# An antibody Fv against a Haloarculaceae Rec domain

The target is a Rec domain from Haloarculaceae: MADTIAVLLVDEDTDVLELTQTFLELEDDTISVTTETSARDALDRLESESFDCVVSDYSMPSMSGIEFLQEVRDRVPGLPFFFFTGKDREEVETEAGDIEITGHVRKGTGTERYGELADEIRSAVERS

The starting Fv, numbered sequentially along each chain, is: VH: QITLKESGPTLVKPTQTLTLTCTVSGFSLTDYDVHWIRQPPGKALEWLGVIGYRGRKYYNAAFMSRLTITKDNSKNQVVLTMNNMDPVDTATYYCARPLDDRSGFAYWGQGTLVTVSS VL: DIQMTQSPSSLSASVGDRVTITCKASQDILFLLAWYQQKPGKAPKLLIYDASNRATGVPDRFSGSGYGTDFTFTISSLQPEDIATYFCQQSFGHSYTFGQGTKLEIK

This is the structural model for those sequences.
């Protein structure tokens, strides 16, 4: 019996949430996605449920992706955390400074992005 | 300004191999997929395949046995190779790029008519 | 393979009329549907993406709606320059399928 990888996906764009959940679960049938439209609701869910990984948008209006990452680290140290964003890695790293990010996958119209994301999630969860 | 332009032969004999080149400008092939689509005269559009920004390829099952798509990121070129051409393959061939993170082909080349006849 | 059934195949209407074209997918494609306009000798032009969003520079009279398997494209008030063939196209996963098209003529 294969273990389920529980992913918390955070993005305020509900279309992005639906696409990403649908195609991530199609790419890897062991991945189970829970979606939230706000960082605060996601933090509440982390306090009541267990997840193997967080995938977050970077540009969120009420709590930035970096602020959200810090809040996640405070609650569940070492939890794999990925940005899934339209921003380039260099932009994110510049704004993040010394804050540790597990990974970064760029959003795009490409057919490969969900496969890339699924591979990165599986690799990070297997290491932890 | 984003542009795509198809180039290659306009006349091919049956059984020959077609090679078409799509030259792109205004975006990087490491950021966006490029698709090949054709339209037989007076008929519907047919999707042929795609080469992804990381180099992964997906083909329409009806053509996959004789279709190859490759690219050279530094030359801004995407190449379609289609073996064993037949008169039914006569069509206008387009390369196209999707809109950013949404569906739909926002950018098309002008197309090139390829005629397959003896 | 996902089939797109487009209706009607041809349509004749007067300037100012409301025009409606439909596409039906053979399976659930979420909102991953686009609509195109194509004039003779030209490449298709994207009008609507993700079922309901107008592409840049597309007039307000063009709209789309739908989710799942049933999709509708509307021209609210037909103009003379709207004579063209209109296509839907799905982009679910690694599959891309076009409808057969609707040829729109002015009476």
């Amino acid at each position: 019996m294969a273990d389920t990888i529980a992913v918390l996906l955070v993005d305020e764009d509900t279309d992005v949430l639906e696409l990403t959940q649908t195609f991530l679960e199609l790419e890897d049938d062991t991945i189970s996605v829970t979606t939230e439209t706000s960082a605060r609701d996601a933090l509440d869910r982390l306090e009541s449920e267990s997840f193997d990984c967080v995938v977050s948008d970077y540009s969120m209006p009420s709590m930035s992706g970096i602020e959200f990452l810090q809040e996640v680290r405070d609650r569940v140290p070492g939890l794999p955390f990925f940005f899934f964003t339209g921003k380039d890695r260099e932009e994110v790293e510049t704004e993040a400074g010394d804050i540790e990010i597990t990974g970064h996958v760029r959003k795009g119209t490409g057919t490969e992005r969900y496969g890339e994301l699924a591979d990165e999630i599986r690799s990070a969860v297997e290491r932890s | 300004q984003i542009t795509l332009k198809e180039s290659g032969p306009t006349l091919v004999k049956p059984t020959q191999t077609l090679t078409l080149t799509c030259t792109v400008s205004g975006f990087s092939l490491t950021d966006y997929d490029v698709h090949w689509i054709r339209q037989p005269p007076g008929k519907a559009l047919e999707w042929l395949g795609v080469i992804g920004y990381r180099g992964r390829k997906y083909y329409n099952a009806a053509f996959m046995s004789r279709l190859t798509i490759t690219k050279d990121n530094s030359k801004n070129q995407v190449v379609l190779t289609m073996n064993n051409m037949d008169p039914v393959d006569t069509a206008t061939y387009y390369c196209a790029r999707p809109l950013d993170d949404r569906s739909g082909f926002a950018y098309w080349g002008q197309g090139t008519l390829v005629t397959v006849s003896s | 393979d996902i089939q797109m059934t487009q209706s009607p195949s041809s349509l004749s209407a007067s300037v100012g009329d409301r025009v409606t074209i439909t596409c039906k997918a053979s399976q659930d494609i979420l909102f991953l549907l686009a609509w195109y306009q194509q004039k003779p000798g030209k490449a298709p032009k994207l009008l609507i993406y993700d079922a309901s969003n107008r592409a840049t520079g597309v007039p307000d009279r063009f709209s789309g709606s739908g989710y799942g398997t049933d999709f509708t494209f509307t021209i609210s008030s037909l103009q003379p320059e709207d004579i063209a063939t209109y296509f839907c196209q799905q982009s679910f996963g690694h599959s891309y399928t076009f409808g057969q098209g609707t040829k729109l003529e002015i009476k």

All structures and outcomes described here are computed predictions, not measurements.

## CDR-H3 and CDR-L1

Introduced together into the starting design, heavy-chain P98->D and R102->Y boost predicted binding. P98 rests against target T109, whereas the aspartate only grazes T109 and G110. The tyrosine gives up the arginine's salt bridge to target D13 and finds no lasting partner. Elsewhere, heavy-chain D101 gains a hydrogen bond to the target G108 backbone, and light-chain L30 meets target E18. The benefit may be indirect and cannot be assigned to either mutation. This variant becomes the current lead.

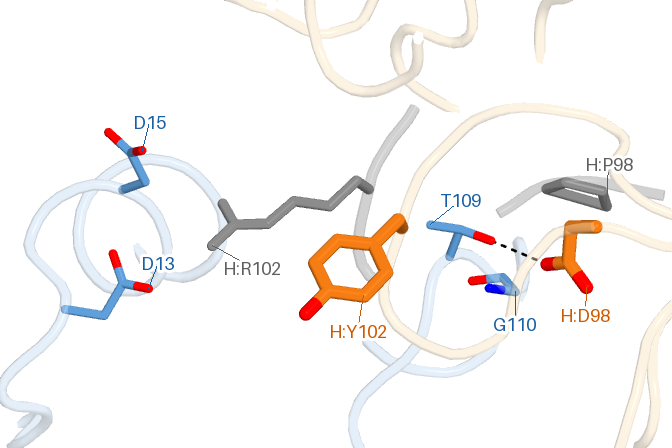
Heavy-chain P98->D and R102->Y, with old side chains gray, new ones orange, and target D13, D15, T109 and G110 blue. Only one of the repeated predictions is pictured each time, with dashes for its possible hydrogen bonds; the text counts only contacts that most of the models share.

The modelled interaction between the target and the light-chain F31->N variant suffers severely. The phenylalanine lies against D15 and L19 on a target helix, while the smaller, polar asparagine hardly reaches L19. Lost nonpolar packing probably explains the drop, and F31 stays.

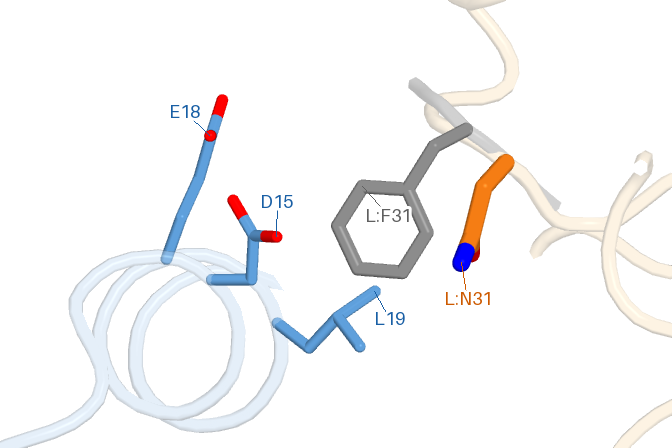
Light-chain F31->N beside target D15, E18 and L19.

## CDR-H2 and the neighbouring heavy-chain loops

Predicted binding under heavy-chain Y58->H is essentially preserved. The tyrosine contacts target T111, whereas the histidine touches and hydrogen-bonds to target E112. Heavy-chain D33 is relieved of a close like-charge approach to E112 but loses its hydrogen bond to the T111 backbone. These changes may cancel, and the mutation is not kept.

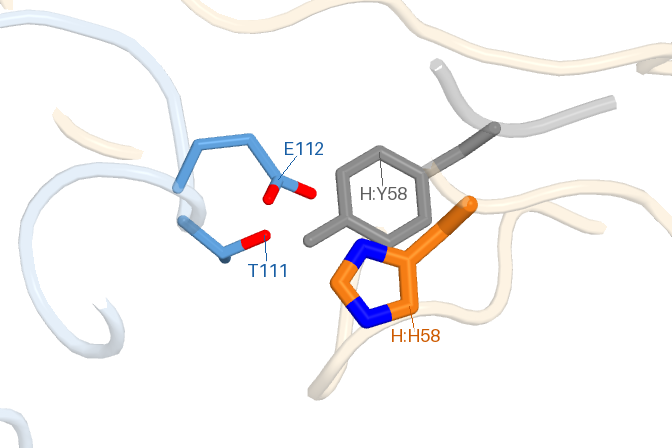
Heavy-chain Y58->H beside target T111 and E112.

Swapped into the current lead, heavy-chain R56->K strengthens predicted binding. Both residues place a positive charge near target E112, lie against it and share a backbone hydrogen bond with it. Heavy-chain D101 loses its hold on target G108, so the contacts do not explain the gain. K56 is carried forward.

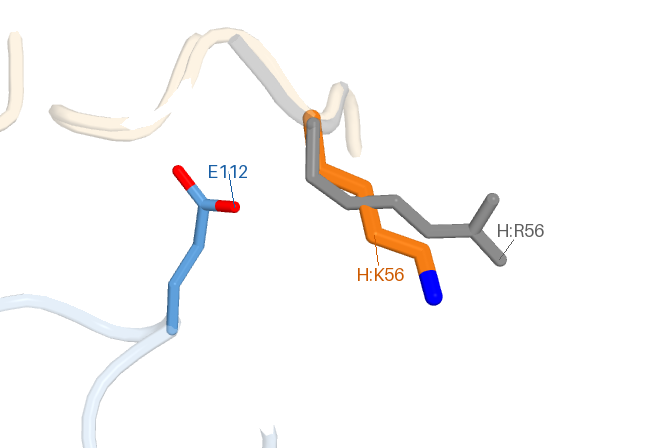
Heavy-chain R56->K beside target E112.

The computed interaction with the heavy-chain L99->G variant is largely unaffected. Neither residue contacts the target consistently, which suggests that the leucine side chain contributes little to the interface. The current lead retains L99.

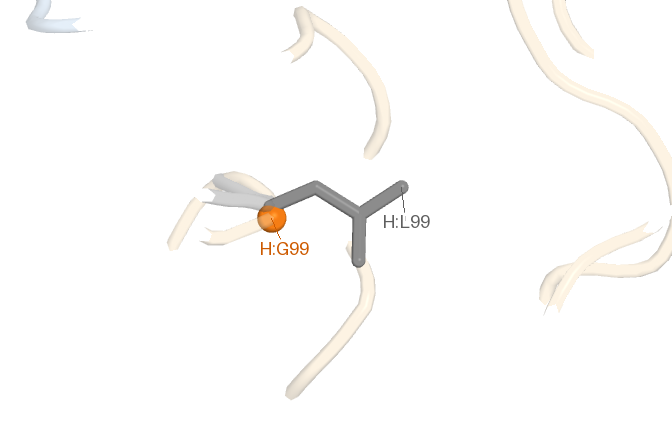
Heavy-chain L99->G, with no target residue near enough to be drawn.

Predicted binding under heavy-chain Y53->M is impaired. The tyrosine spans target G110, E112 and R113, with a hydrogen bond to E116 and a backbone hydrogen bond to E112. Methionine touches only target T109. This polar surface appears to suit a broad ring with a hydroxyl better than a flexible nonpolar chain, and Y53 stays.

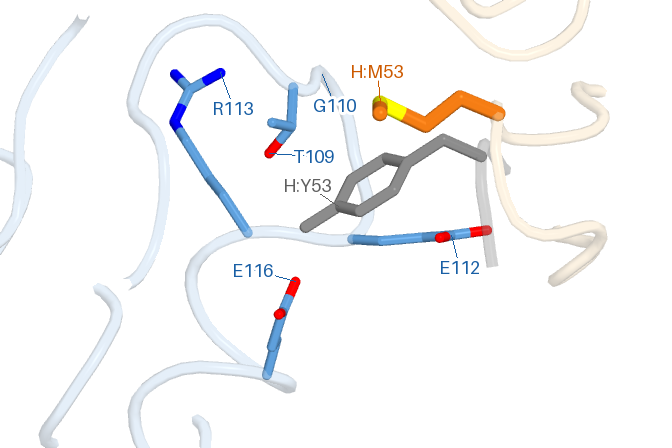
Heavy-chain Y53->M among target T109, G110, E112, R113 and E116.

Made together in the current lead, heavy-chain D31->E and K56->R weaken predicted binding. The longer glutamate turns a marginal contact with target R106 into a salt bridge and adds a backbone hydrogen bond to target R113. Position 56 keeps its contacts with target E112, but hydrogen bonds from heavy-chain Y53 to E112 and from light-chain H94 to target E27 disappear. Undoing the favorable lysine substitution plausibly contributes, and neither mutation is kept.

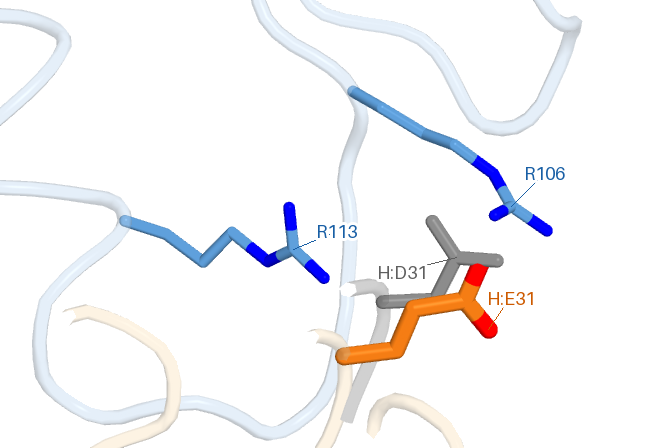
Heavy-chain D31->E beside target R106 and R113.

## CDR-L3 and the heavy-chain loops around target T111

The modelled interaction suffers greatly in the variant combining heavy-chain Y102->E and light-chain H94->F. The glutamate forms a salt bridge to target R113 where the tyrosine has no stable contact. The phenylalanine still rests on target T111 but cannot reproduce the histidine's hydrogen bonds to target E27 and T111. Their loss is a plausible cause, although neither mutation is tested alone. Both are dropped.

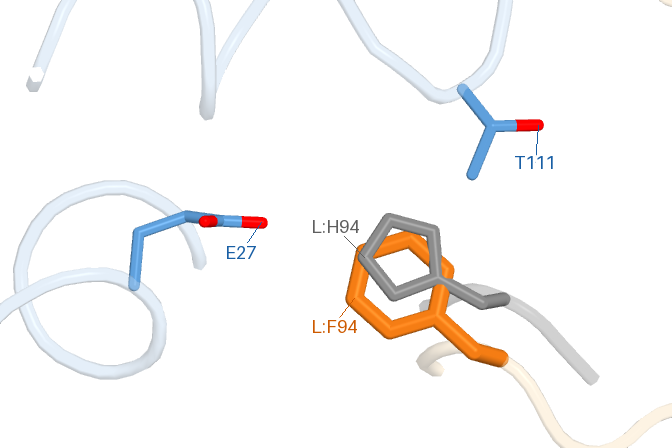
Light-chain H94->F beside target E27 and T111.

Under light-chain F92->L, predicted binding is reduced. The phenylalanine covers both F23 and L26 on the target helix, while leucine reaches only L26. Hydrophobicity alone seems insufficient without the ring's size and shape, and F92 stays.

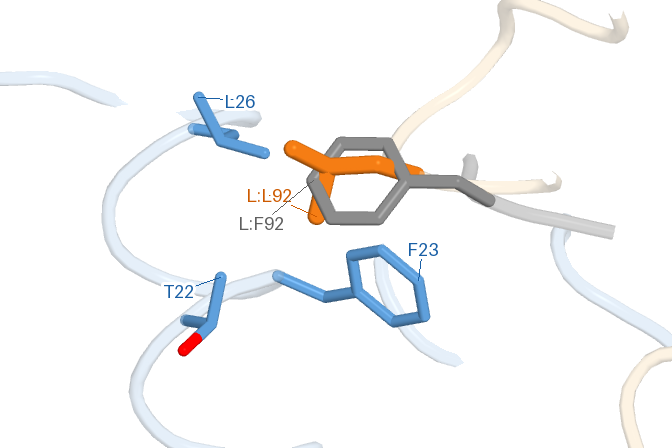
Light-chain F92->L beside target T22, F23 and L26.

Placed in the current lead, heavy-chain Y32->E and G52->H sharply impair predicted binding. Position 32 trades a faint contact with target R106 for a salt bridge to R113. The histidine presses against target T111 and E112, where glycine only skims E112, and heavy-chain D33 loses its contact with target G110 and its hydrogen bond to the T111 backbone. Added bulk may disturb the fit of this target loop, but the two effects cannot be separated. The pair is discarded.

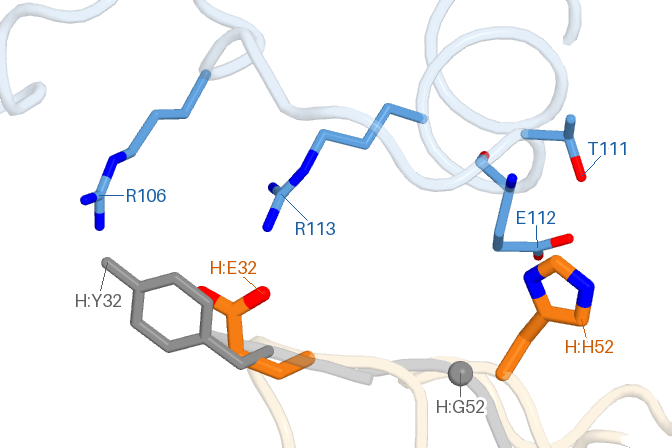
Heavy-chain Y32->E and G52->H with target R106, T111, E112 and R113.

The computed interaction with the variant carrying heavy-chain K56->Y and D100->N suffers. Tyrosine preserves the lysine's contacts with target E112 but lacks its complementary charge. Asparagine sits against target G108 and forfeits the aspartate's backbone-to-backbone hydrogen bond with target T109. Either change could be responsible, and neither is adopted.

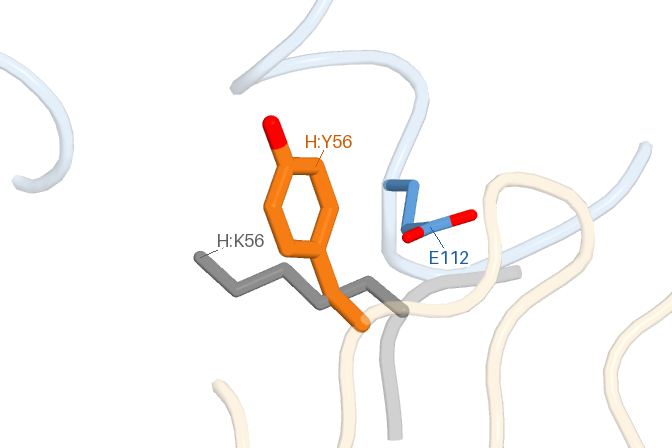
Heavy-chain K56->Y beside target E112.

## CDR-H3, CDR-H1 and CDR-L3 along target R106 to R113

Predicted binding under heavy-chain D101->G is improved. The aspartate only brushes target G108, whereas the glycine makes a backbone hydrogen bond to target R113. Removing the side chain may give the loop the room or flexibility to bring its backbone toward the arginine. G101 joins the current lead.

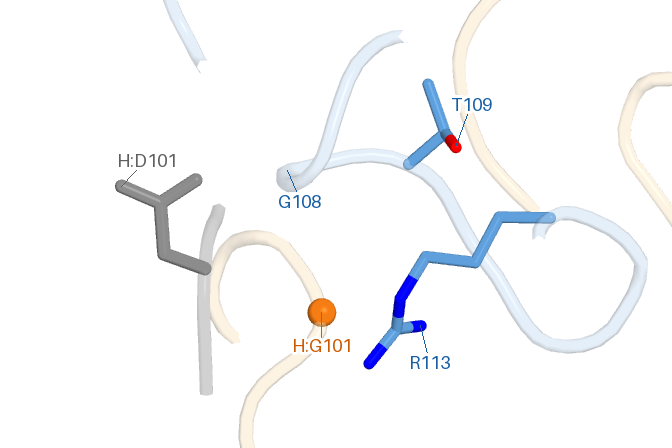
Heavy-chain D101->G near target G108, T109 and R113, with the old binder overlaid on the new pose.

Added to the current lead, heavy-chain D31->W and light-chain G93->Q greatly weaken predicted binding. Tryptophan replaces the salt bridge to target R106 with contacts to target R89, H104 and R106 and a hydrogen bond to the K87 backbone. Glutamine loses the glycine's backbone hydrogen bond to target T111 and makes no stable contact. The binder shifts, and heavy-chain D33 releases target G110 and T111. The new contacts apparently fail to compensate, and both mutations are rejected.

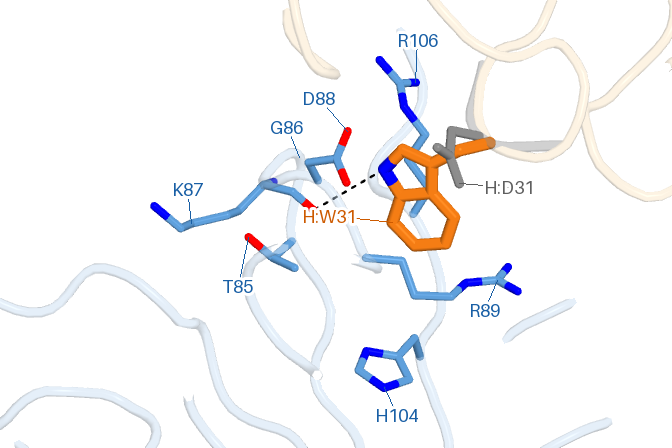
Heavy-chain D31->W near target K87, R89, H104 and R106, with the old binder overlaid on the new pose.

The modelled interaction with the heavy-chain D100->E variant suffers heavily. The aspartate lightly touches target K107, G108 and T109, while the glutamate holds no lasting contact. Light-chain G93, H94 and Y96 all lose hydrogen bonds to target T111. Since the charge is unchanged, the extra length probably unsettles this network indirectly. D100 stays.

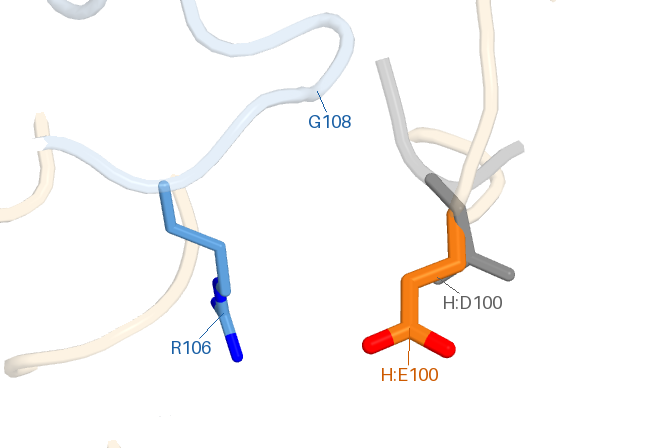
Heavy-chain D100->E beside target R106 and G108.

Predicted binding under heavy-chain D100->E combined with light-chain G93->P is impaired. The glutamate grazes target G108 and T109, and heavy-chain G101 loses its bond to target R113. Proline exchanges the glycine's backbone hydrogen bond to target T111 for contact with target F23. The penalty is smaller than for D100->E alone, so this nonpolar contact may partly offset it. Neither mutation is kept.

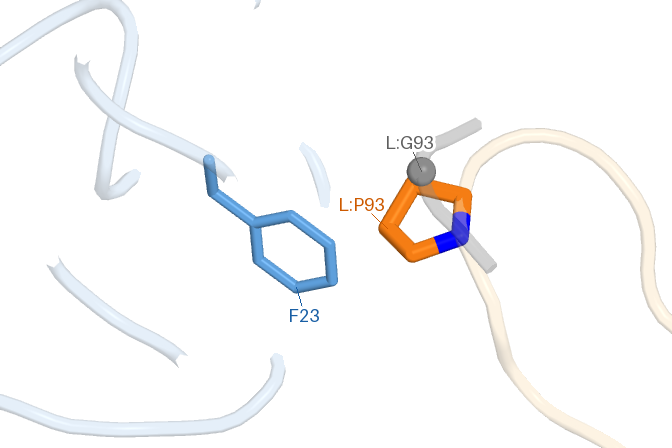
Light-chain G93->P beside target F23.

Swapped alone into the current lead, heavy-chain D31->E does not appreciably alter predicted binding. The salt bridge to target R106 gives way to glancing contacts with R106, T109 and G110, suggesting that the bridge is dispensable. This also points to heavy-chain K56->R as the likelier liability in the earlier pair, although the background differs. D31 is retained.

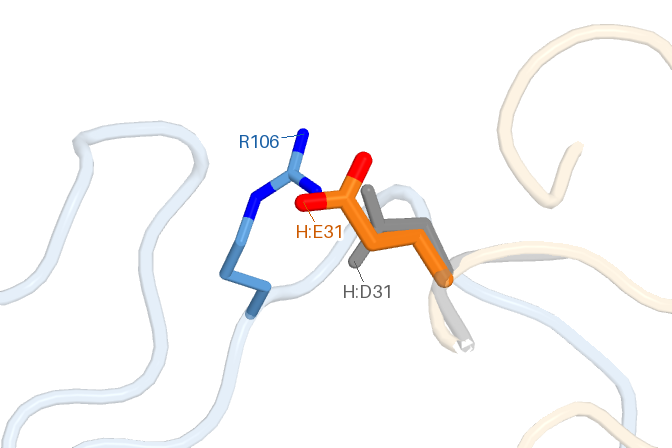
Heavy-chain D31->E beside target R106.

## The complete interface

The best design carries heavy-chain R56->K, P98->D, D101->G and R102->Y, with the light chain unchanged. It is predicted to bind far better than the starting design, and its interface is modelled with confidence.

Its sequence is: VH: QITLKESGPTLVKPTQTLTLTCTVSGFSLTDYDVHWIRQPPGKALEWLGVIGYRGKKYYNAAFMSRLTITKDNSKNQVVLTMNNMDPVDTATYYCARDLDGYSGFAYWGQGTLVTVSS VL: DIQMTQSPSSLSASVGDRVTITCKASQDILFLLAWYQQKPGKAPKLLIYDASNRATGVPDRFSGSGYGTDFTFTISSLQPEDIATYFCQQSFGHSYTFGQGTKLEIK

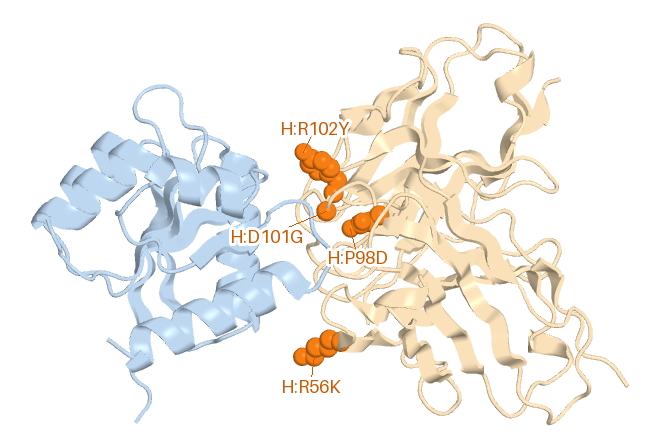
The final complex, with the target pale blue, the binder pale orange and side chains that differ from the start as orange spheres.

Against the target helix from D15 to L26, the predictions favor aromatic side chains at light-chain 31 and 92 over the smaller replacements tried. Around target T111, they favor an intact set of hydrogen bonds from light-chain G93, H94 and Y96 and heavy-chain D33. Near target E112 to E116, the preferred heavy-chain residues are tyrosine at 53, lysine at 56 and glycine at 101. Heavy-chain 100 is best left as the short aspartate, while D98 and Y102 are supported only as a pair. Heavy-chain 31 tolerates either acidic residue, 58 tolerates histidine and 99 tolerates glycine.

The predictions disfavor removing the rings at light-chain 31 and 92 or heavy-chain 53, and lengthening heavy-chain 100. Paired mutations argue, less firmly, against bulk at heavy-chain 31 or 52 and a nonpolar residue at light-chain 94. New salt bridges appear in several poorer variants, so the predictions favor preserving helix packing and the bonds to target T111 over adding charge pairs.